# Reading an antibody interface through its mutations

The starting design is an antibody Fv set against a largely helical face of a Rap1a immunity protein domain-containing protein from Hyphomicrobiales.

Target sequence: MTAGVVMEKMKPKELYSYVYGIVEGMAYARFRKDTVAAGAKTETGMTCIYNWFFSGNGKSYADITAAFRKYPEHGPPVIVAALIKKKCGE

Starting Fv: VH: EVQLLESGPGLVKPSQTLSLTCTVSGGSLSSYETYWSWIRQHPGKGLEWIGYIFVTGTANYNPSLKSRVAMSVDTSKNQFSLTLSSVTAADTAVYYCARFVFILTGNAIWGQGTLVTVSS VL: DIQMTQSPSSLSASVGDRVTIACRASQSIDFFLNWYQQKPGKAPKLLIYAGDDLDSGVPSRFSGSGSGTDFTLTISSVRPEDFATYFCQQLFSAPFTFGQGTKVDIK

Predicted complex (target, then binder):
């Protein structure tokens, strides 16, 4: 699915749940990646992602949907990953 | 069932620091997406959001109070706390602690509230 | 800061009346709005979350509607236990501001 399709076809609360799921999955994947690389439990990347999304709350969500409107031909996970990279690195 | 209970002195003198603690029972503080929050209600007036703290220690405060407010979490005691420095009579209010979680689940649980009076 | 404006500030109703309370945000808050009921000496109680979702155990005579900037709480047939003060709160961005309240009194 592309960002344009989800913006057109999903109801508002469905879209929020979908975006939340992407963010949560990426936060956990970052935790796994960082922990493997360090050889020990490493939560800093995961914490940055959670803090960005939940501290911003509706504003962070609005930034994501604005990016979906701006890049309607791209996949939502690609767009969210780019926003996370800008805020929290790789 | 998660329950919240505020505790602290009911009377504070002007210029002193107000300190309150919220004790959580029936659940734990260990969540990255839970807003452990403080709200106050002035006599005969509306509700004012003070701020929240995440279990990680990251906090967000009402800009109107930011210079005087601090919050902390003590996971070993299952408590989170509020301090408000340099109090005046304008800080007299009922103080509530509250637990807010992911908006689509409707998790908005409030403590019973505690009255704090600022008076000589 | 997002300002939340409720109307009316107070109203009188008879048992069985339909009651509507409006809440307007100074900018779009999508569906990030809760409604609360507060009785004297008690903490606010959640009624409606996310604009239109009824909290568990809340009677079906309560409903929420709206999105963006304009929201409404409706009591389809008011009962004696519904005479209270009602607040809206936006949870879109901090500070998570409240409306000034609407007092619903018996006529």
């Amino acid at each position: 699915m592309t960002a344009g399709v989800v913006m057109e076809k999903m109801k508002p609360k469905e879209l929020y749940s979908y975006v939340y799921g992407i963010v949560e999955g990426m936060a956990y994947a970052r935790f796994r990646k960082d922990t493997v690389a360090a050889g020990a439990k490493t939560e800093t990347g995961m914490t940055c992602i959670y803090n960005w999304f939940f501290s911003g709350n509706g504003k962070s969500y609005a930034d994501i949907t604005a990016a979906f409107r701006k890049y309607p031909e791209h996949g939502p996970p690609v767009i969210v990953a780019a926003l996370i990279k800008k805020k929290c690195g790789e | 069932e998660v329950q919240l209970l505020e505790s602290g002195p009911g009377l504070v003198k002007p210029s002193q620091t107000l300190s309150l603690t919220c004790t959580v029972s029936g659940g734990s503080l260990s969540s990255y997406e839970t807003y452990w929050s403080w709200i106050r209600q002035h006599p005969g007036k509306g509700l004012e959001w003070i701020g929240y703290i995440f279990v990680t220690g990251t906090a967000n405060y009402n800009p109107s109070l930011k210079s005087r407010v601090a919050m902390s979490v003590d996971t070993s005691k299952n408590q989170f706390s509020l301090t408000l420095s340099s109090v005046t009579a304008a800080d007299t209010a009922v103080y509530y602690c509250a637990r807010f979680v992911f908006i689509l689940t409707g998790n908005a649980i409030w403590g019973q509230g505690t009255l704090v009076t600022v008076s000589s | 800061d997002i300002q939340m404006t409720q109307s009316p500030s107070s109203l009188s109703a008879s048992v069985g009346d339909r009651v509507t309370i409006a809440c307007r945000a100074s900018q779009s808050i999508d569906f990030f709005l809760n409604w609360y009921q507060q009785k004297p000496g008690k903490a606010p109680k959640l009624l409606i979350y996310a604009g239109d979702d009824l909290d568990s155990g809340v009677p079906s005579r309560f409903s929420g509607s709206g999105s963006g900037t304009d929201f409404t709480l409706t009591i389809s047939s008011v009962r004696p236990e519904d005479f209270a003060t009602y607040f809206c709160q936006q949870l879109f961005s901090a500070p998570f501001t409240f409306g000034q309240g609407t007092k619903v009194d018996i006529k």

Numbering is sequential along each chain. Antibody residues are labelled VH or VL, and unlabelled residues belong to the target. All structures and binding changes here are computed, and none is confirmed by measurement.

VH CDR-H1 and CDR-H2 lie around Phe54, with VH Glu33 near Glu24. CDR-H3 rests against the helix bearing Lys13, Tyr16 and Tyr20. VL Phe31 and Phe32 also meet Tyr16, VL Asp52 and Asp53 form salt bridges with Lys13, and CDR-L3 follows the loop around Asn57.

Each mutant is made from, and compared with, the best design so far, called the incumbent.

## VH Y35L with VL F32Y and F92S

This mutant is flagged as probably far looser than the incumbent. It has no reliable pose, so its contacts are unknown. Originally, VH Tyr35 hydrogen-bonds to Asn57 and the Phe54 backbone, VL Phe32 lies against Tyr16, Gly58 and Tyr61, and VL Phe92 covers Gly58 and Lys59. Leucine cannot make those side-chain bonds and serine offers little surface, so either loss could matter.

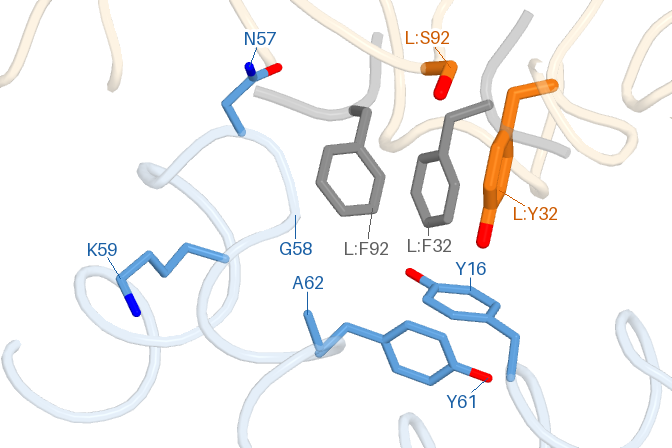
VL F92S and F32Y near Tyr16, Gly58, Lys59 and Tyr61, with old side chains gray, new ones orange and target residues blue. These views use one predicted model apiece and draw its polar contacts as dashes; some don't hold up in repeat predictions, and the text doesn't count them.

## VH E33R, T56S and T58L

Predicted affinity after these mutations stands above the incumbent's, and all three are carried forward. VH Arg33 keeps the hydrogen bond to Tyr20 and replaces a like-charge approach to Glu24 with a salt bridge. VH Ser56 trades contact with Thr47 for a hydrogen bond to Asn51, while VH Leu58 rests against Asn51 where threonine bonded to it. Charge reversal is an attractive explanation, though it is not tested alone.

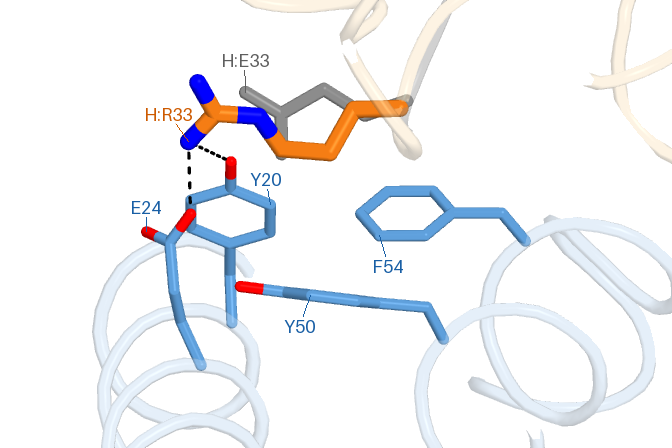
VH E33R beside Tyr20, Glu24 and Phe54.

## VH F54D and F102Y with VL L91P

As a result of these mutations, computed affinity falls sharply. VH Asp54 loses the ring's contacts with the target's Phe54 and Ser55. VL Pro91 loses the backbone hydrogen bond to Asn57. VH Tyr102 stays against Tyr16 and Tyr20 and adds a bond to Ser17, but any benefit appears to be outweighed.

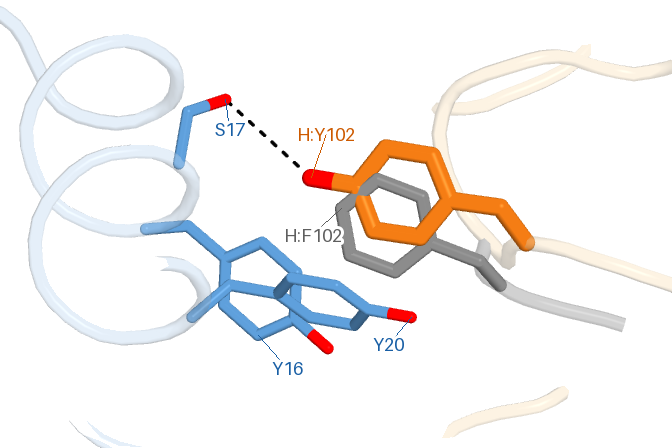
VH F102Y beside Tyr16, Ser17 and Tyr20.

## VH Y52N with VL F31G and D53W

Predicted binding is much worse than the incumbent's, and no dependable pose emerges. In the incumbent, VH Tyr52 hydrogen-bonds to the Ser55 backbone, VL Phe31 covers Pro12, Lys13 and Tyr16, and VL Asp53 pairs with Lys13. The mutant sacrifices reach, nonpolar surface and charge together, so their costs cannot be separated.

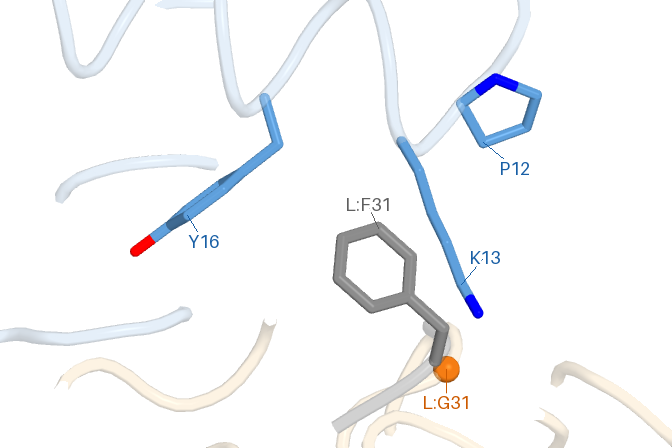
VL F31G, laid onto the earlier design's pose, near Pro12, Lys13 and Tyr16.

## VH L104I with VL F92I

Against the target, this mutant is predicted to perform far worse than the incumbent. VH Ile104 keeps Tyr16 but loses Lys13, and neighboring VH Ile103 leaves Tyr16. VL Ile92 gains a backbone bond to Lys59 but no longer lies against it. Isoleucine branches close to the backbone, so shape may matter even when hydrophobic character is preserved.

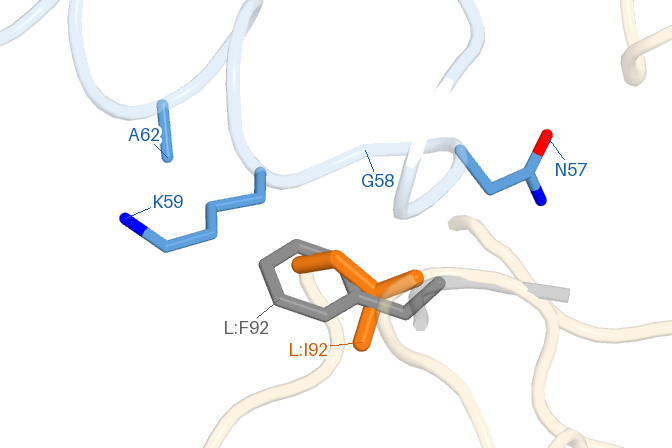
VL F92I beside Gly58, Lys59 and Ala62.

## VH T34D and F102P

Next to the incumbent, this mutant is expected to bind better, and it takes over. VH Pro102 nestles against Tyr20 and Phe54, whereas phenylalanine met Tyr16 and Tyr20. Proline may also restrain CDR-H3 in a suitable shape. Neither threonine nor aspartate at VH position 34 makes lasting target contact, though an indirect contribution remains possible.

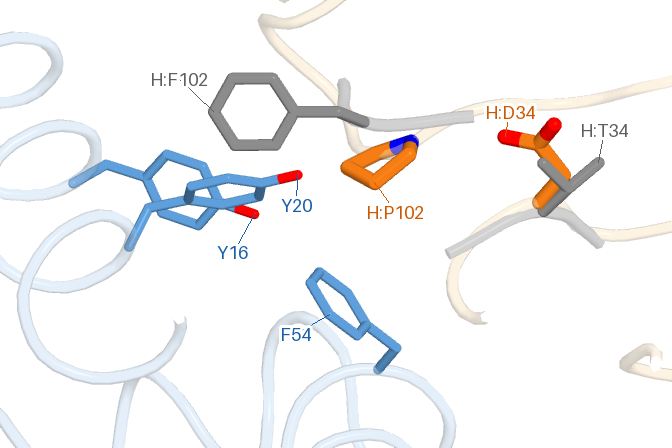
VH F102P and T34D with Tyr16, Tyr20 and Phe54.

## VH Y35L and S56A with VL F32I

This combination is flagged as probably much looser than the incumbent. VH Leu35 loses tyrosine's hold on Phe54 and Asn57, and VL Ile32 only grazes the Tyr16 and Gly58 surface that phenylalanine covered. VH Ala56 exchanges the Asn51 hydrogen bond for contact with Glu43 and Thr47. VH Arg33 and VH Phe54 also leave the target's Phe54, suggesting a wider shift.

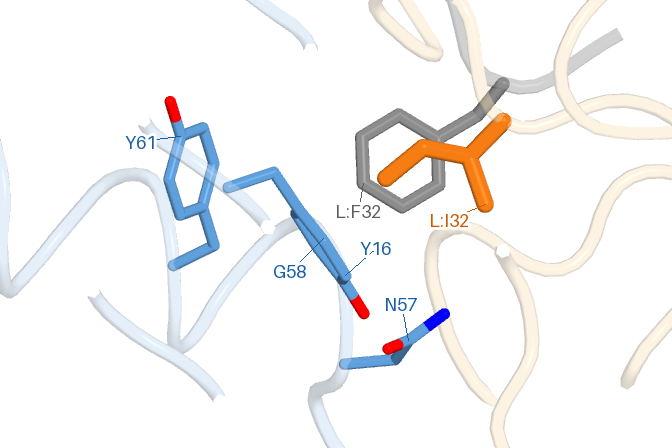
VL F32I near Tyr16, Asn57, Gly58 and Tyr61.

## VH R33M and I103F with VL D52W

Predicted affinity after these mutations stands below the incumbent's. VH Met33 touches Tyr20 and Phe54 but cannot pair with Glu24. Likewise, VL Trp52 leans on Lys13 without aspartate's salt bridge. VH Phe103 meets Tyr16 as isoleucine did. Nonpolar contact seems a poor exchange for complementary charge here.

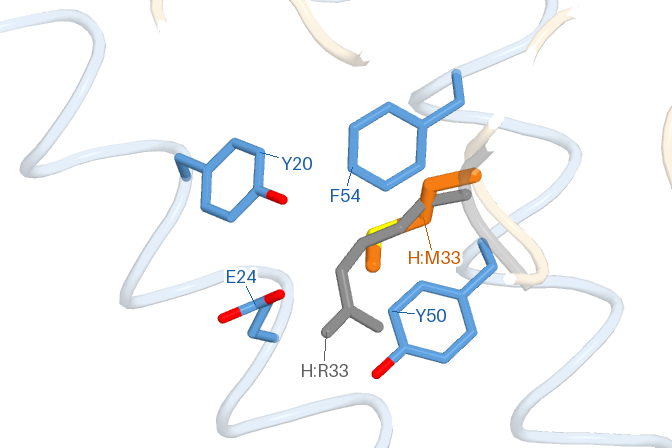
VH R33M beside Tyr20, Glu24 and Phe54.

## VH Y32L and Y35H with VL F96W

As a result of these mutations, predicted affinity increases, giving a new incumbent. VH Leu32 gives up Glu43 and Met46 and settles against Thr47 and Tyr50. VH His35 keeps the hydrogen bond to the Phe54 backbone, which leucine's side chain cannot offer, and rests against Asn57 instead of bonding to it.

VL Trp96 retains Asn57 contact and adds a bond to the Gly56 backbone, as its ring NH allows. VH Arg33 also gains a bond to Tyr50. The credit belongs to the combination.

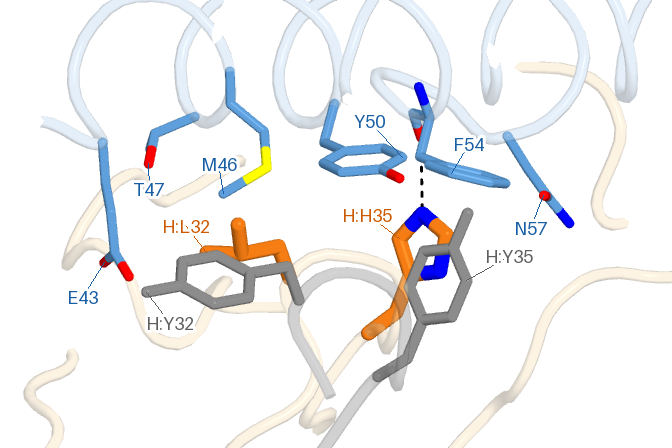
VH Y32L and Y35H with Thr47, Tyr50, Phe54 and Asn57.

## VL F31Y, D52N and S93R

Modelled binding is worse than the incumbent's. VL Tyr31 retains Pro12 and Lys13 but loses Tyr16, and VL Asn52 reduces the Lys13 salt bridge to a hydrogen bond. VL Arg93, like serine, only brushes the target. These conservative changes at VL positions 31 and 52 may give up useful interactions with little in return.

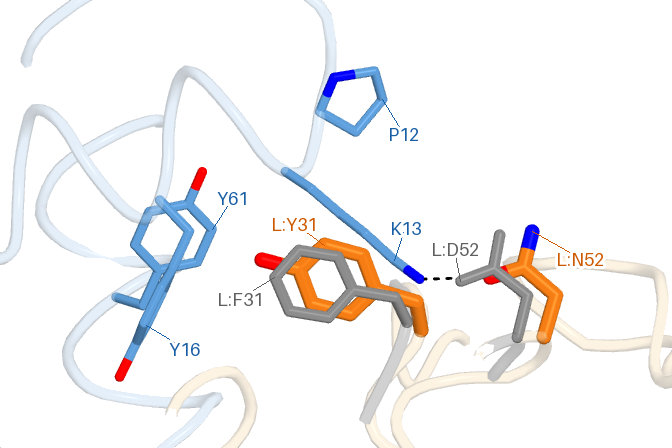
VL F31Y and D52N near Pro12, Lys13 and Tyr16.

## VL D30S, F32R and F92L

Against the target, this mutant is predicted to fare much worse than the incumbent. VL Arg32 keeps Tyr16 but loses Asn57, Gly58 and Tyr61. VL Leu92 still bonds to the Gly58 backbone, yet loses the Lys59 bond and phenylalanine's cover over Gly58 and Ala62. VL position 30 is peripheral with either residue. Glycine leaves backbone exposed, which flat rings plausibly cover best.

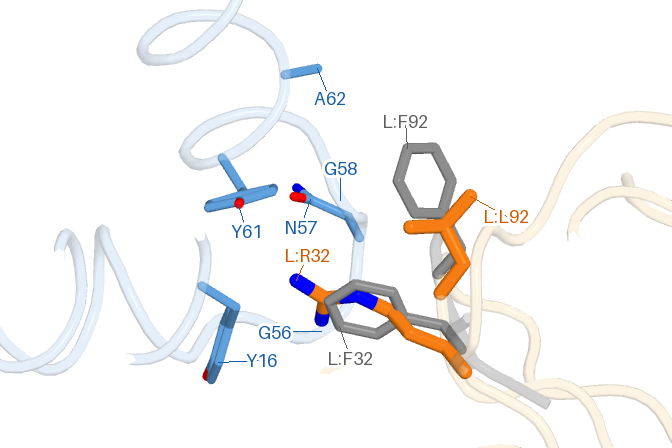
VL F92L and F32R near Tyr16, Gly58, Tyr61 and Ala62.

## VH R33F, Y52N and I103F

Next to the incumbent, this mutant is expected to bind far worse. VH Phe33 stays against Tyr50 and Phe54 but forfeits the Glu24 salt bridge and Tyr50 hydrogen bond. VH Asn52, apparently too short, loses tyrosine's bond to the backbone, by now at Gly56. VH Phe103 adds Tyr20 contact, which seems insufficient to offset the lost polar interactions.

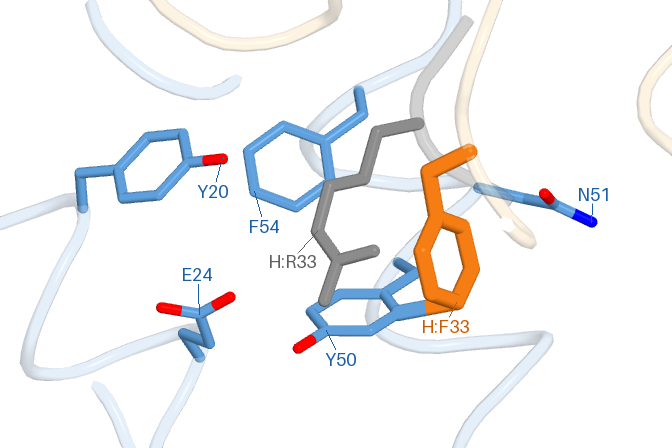
VH R33F near Glu24, Tyr50 and Phe54.

## VH P102L and I103W with VL D53S

This mutant is flagged as probably far looser than the incumbent. VH Leu102 leaves Tyr20 and Phe54 for Asn57. VH Trp103 reaches Ser17 as well as Tyr16, but VH Leu104 loses Lys13 and Tyr16, suggesting a rearranged CDR-H3. VL Ser53 offers Lys13 a hydrogen bond in place of a salt bridge.

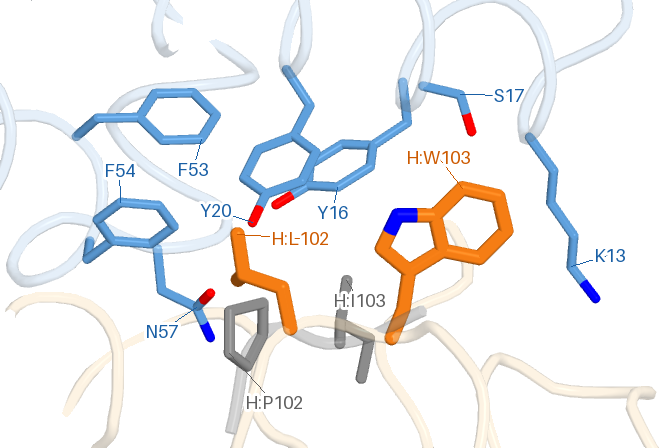
VH P102L and I103W with Tyr16, Tyr20, Phe54 and Asn57.

## VH Y52F and L104F with VL D52I

Computed affinity after these mutations stands below the incumbent's. VH Phe52 touches Ser55 but lacks the hydroxyl that bonded to Gly56. VH Phe104 preserves leucine's contacts with Lys13 and Tyr16. VL Ile52 abandons Lys13, as do VL Phe31 and Ala50, so a weaker grip on this lysine may contribute.

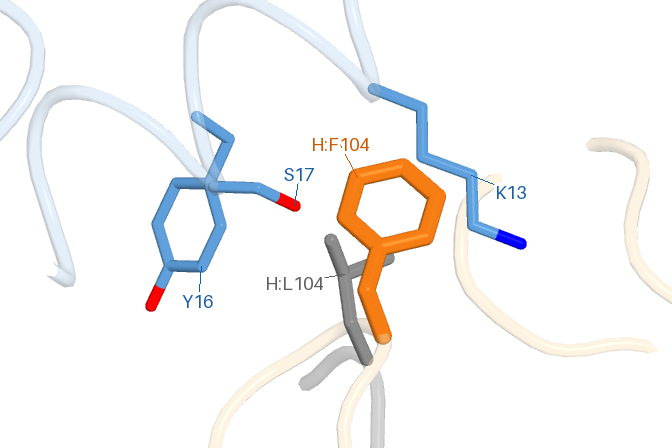
VH L104F beside Lys13, Tyr16 and Ser17.

## VH F54E and L104Y

As a result of these mutations, predicted affinity drops steeply. VH Glu54 merely skims the target's Phe54 and loses Asn51 and Ser55. Like aspartate earlier, it seems a poor match for this uncharged patch. VH Tyr104 loses Lys13 and Tyr16. Since phenylalanine kept those contacts, ring size alone is an unlikely explanation.

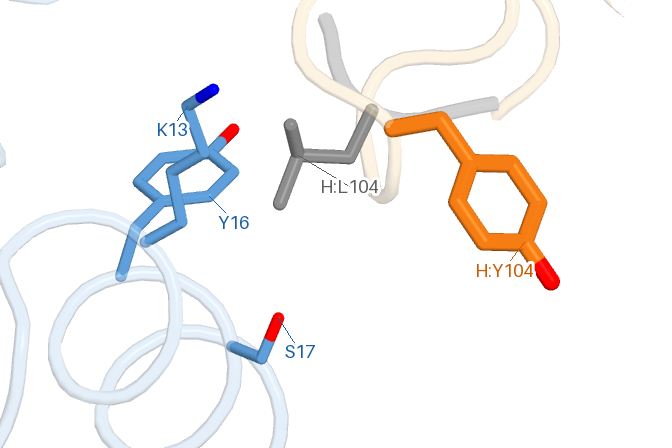
VH L104Y near Lys13, Tyr16 and Ser17.

## VL F31Q and L91D

Predicted binding is far worse than the incumbent's. VL Gln31 keeps Lys13 but leaves Pro12 and Tyr16. VL Asp91 retains the backbone bond to Asn57 and adds a side-chain bond. That addition may not repay the lost aromatic surface or the cost of taking a carboxylate out of water.

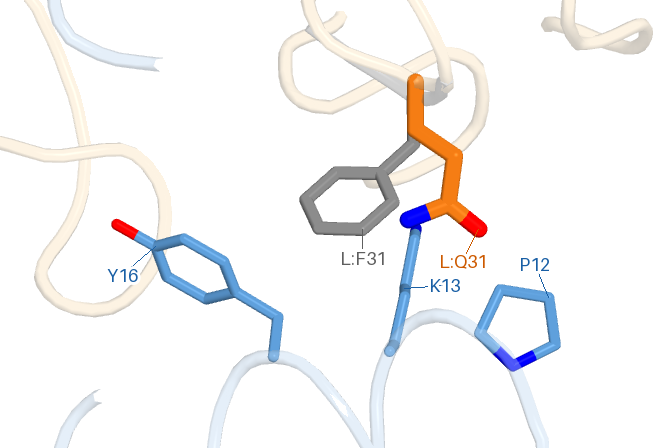
VL F31Q near Pro12, Lys13 and Tyr16.

## The final design

The best design overall carries VH Y32L, E33R, T34D, Y35H, T56S, T58L and F102P with VL F96W. It is predicted to bind far better than the start, with a confidently modelled interface.

Final Fv: VH: EVQLLESGPGLVKPSQTLSLTCTVSGGSLSSLRDHWSWIRQHPGKGLEWIGYIFVSGLANYNPSLKSRVAMSVDTSKNQFSLTLSSVTAADTAVYYCARFVPILTGNAIWGQGTLVTVSS VL: DIQMTQSPSSLSASVGDRVTIACRASQSIDFFLNWYQQKPGKAPKLLIYAGDDLDSGVPSRFSGSGSGTDFTLTISSVRPEDFATYFCQQLFSAPWTFGQGTKVDIK

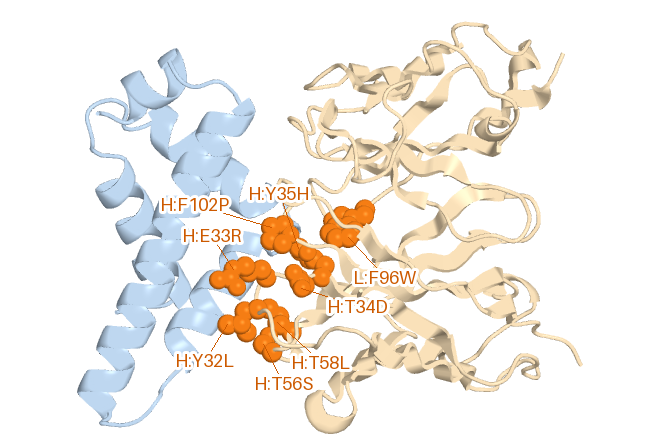
The final complex, with the target pale blue, the binder pale orange and side chains that differ from the start as orange spheres.

## What this target wants

Every mutant combines changes, so preferences at single positions remain inferences. The predictions favor complementary charge: VH Arg33 opposite Glu24, and VL Asp52 and Asp53 opposite Lys13.

They also favor fitted nonpolar surfaces. VL Phe31 and Phe32 with VH Ile103 and Leu104 surround Tyr16, and VL Phe92 covers Gly58. VH Pro102 and VH Phe54 meet the target's Phe54, while VH Leu32 lies against Tyr50.

Along the backbone from Phe54 to Gly56, the favored residues are rings that donate hydrogen bonds: VH His35, VH Tyr52 and VL Trp96. VL Leu91 bonds to Asn57 through its backbone, and VH Ser56 and Leu58 attend Asn51.

The predictions argue against removing the paired charges, placing acids at VH position 54, putting leucine at VH position 35, or replacing the phenylalanines at VL positions 31, 32 and 92. An added hydrogen bond or a larger side chain is no assurance of improvement when established contacts are lost alongside it.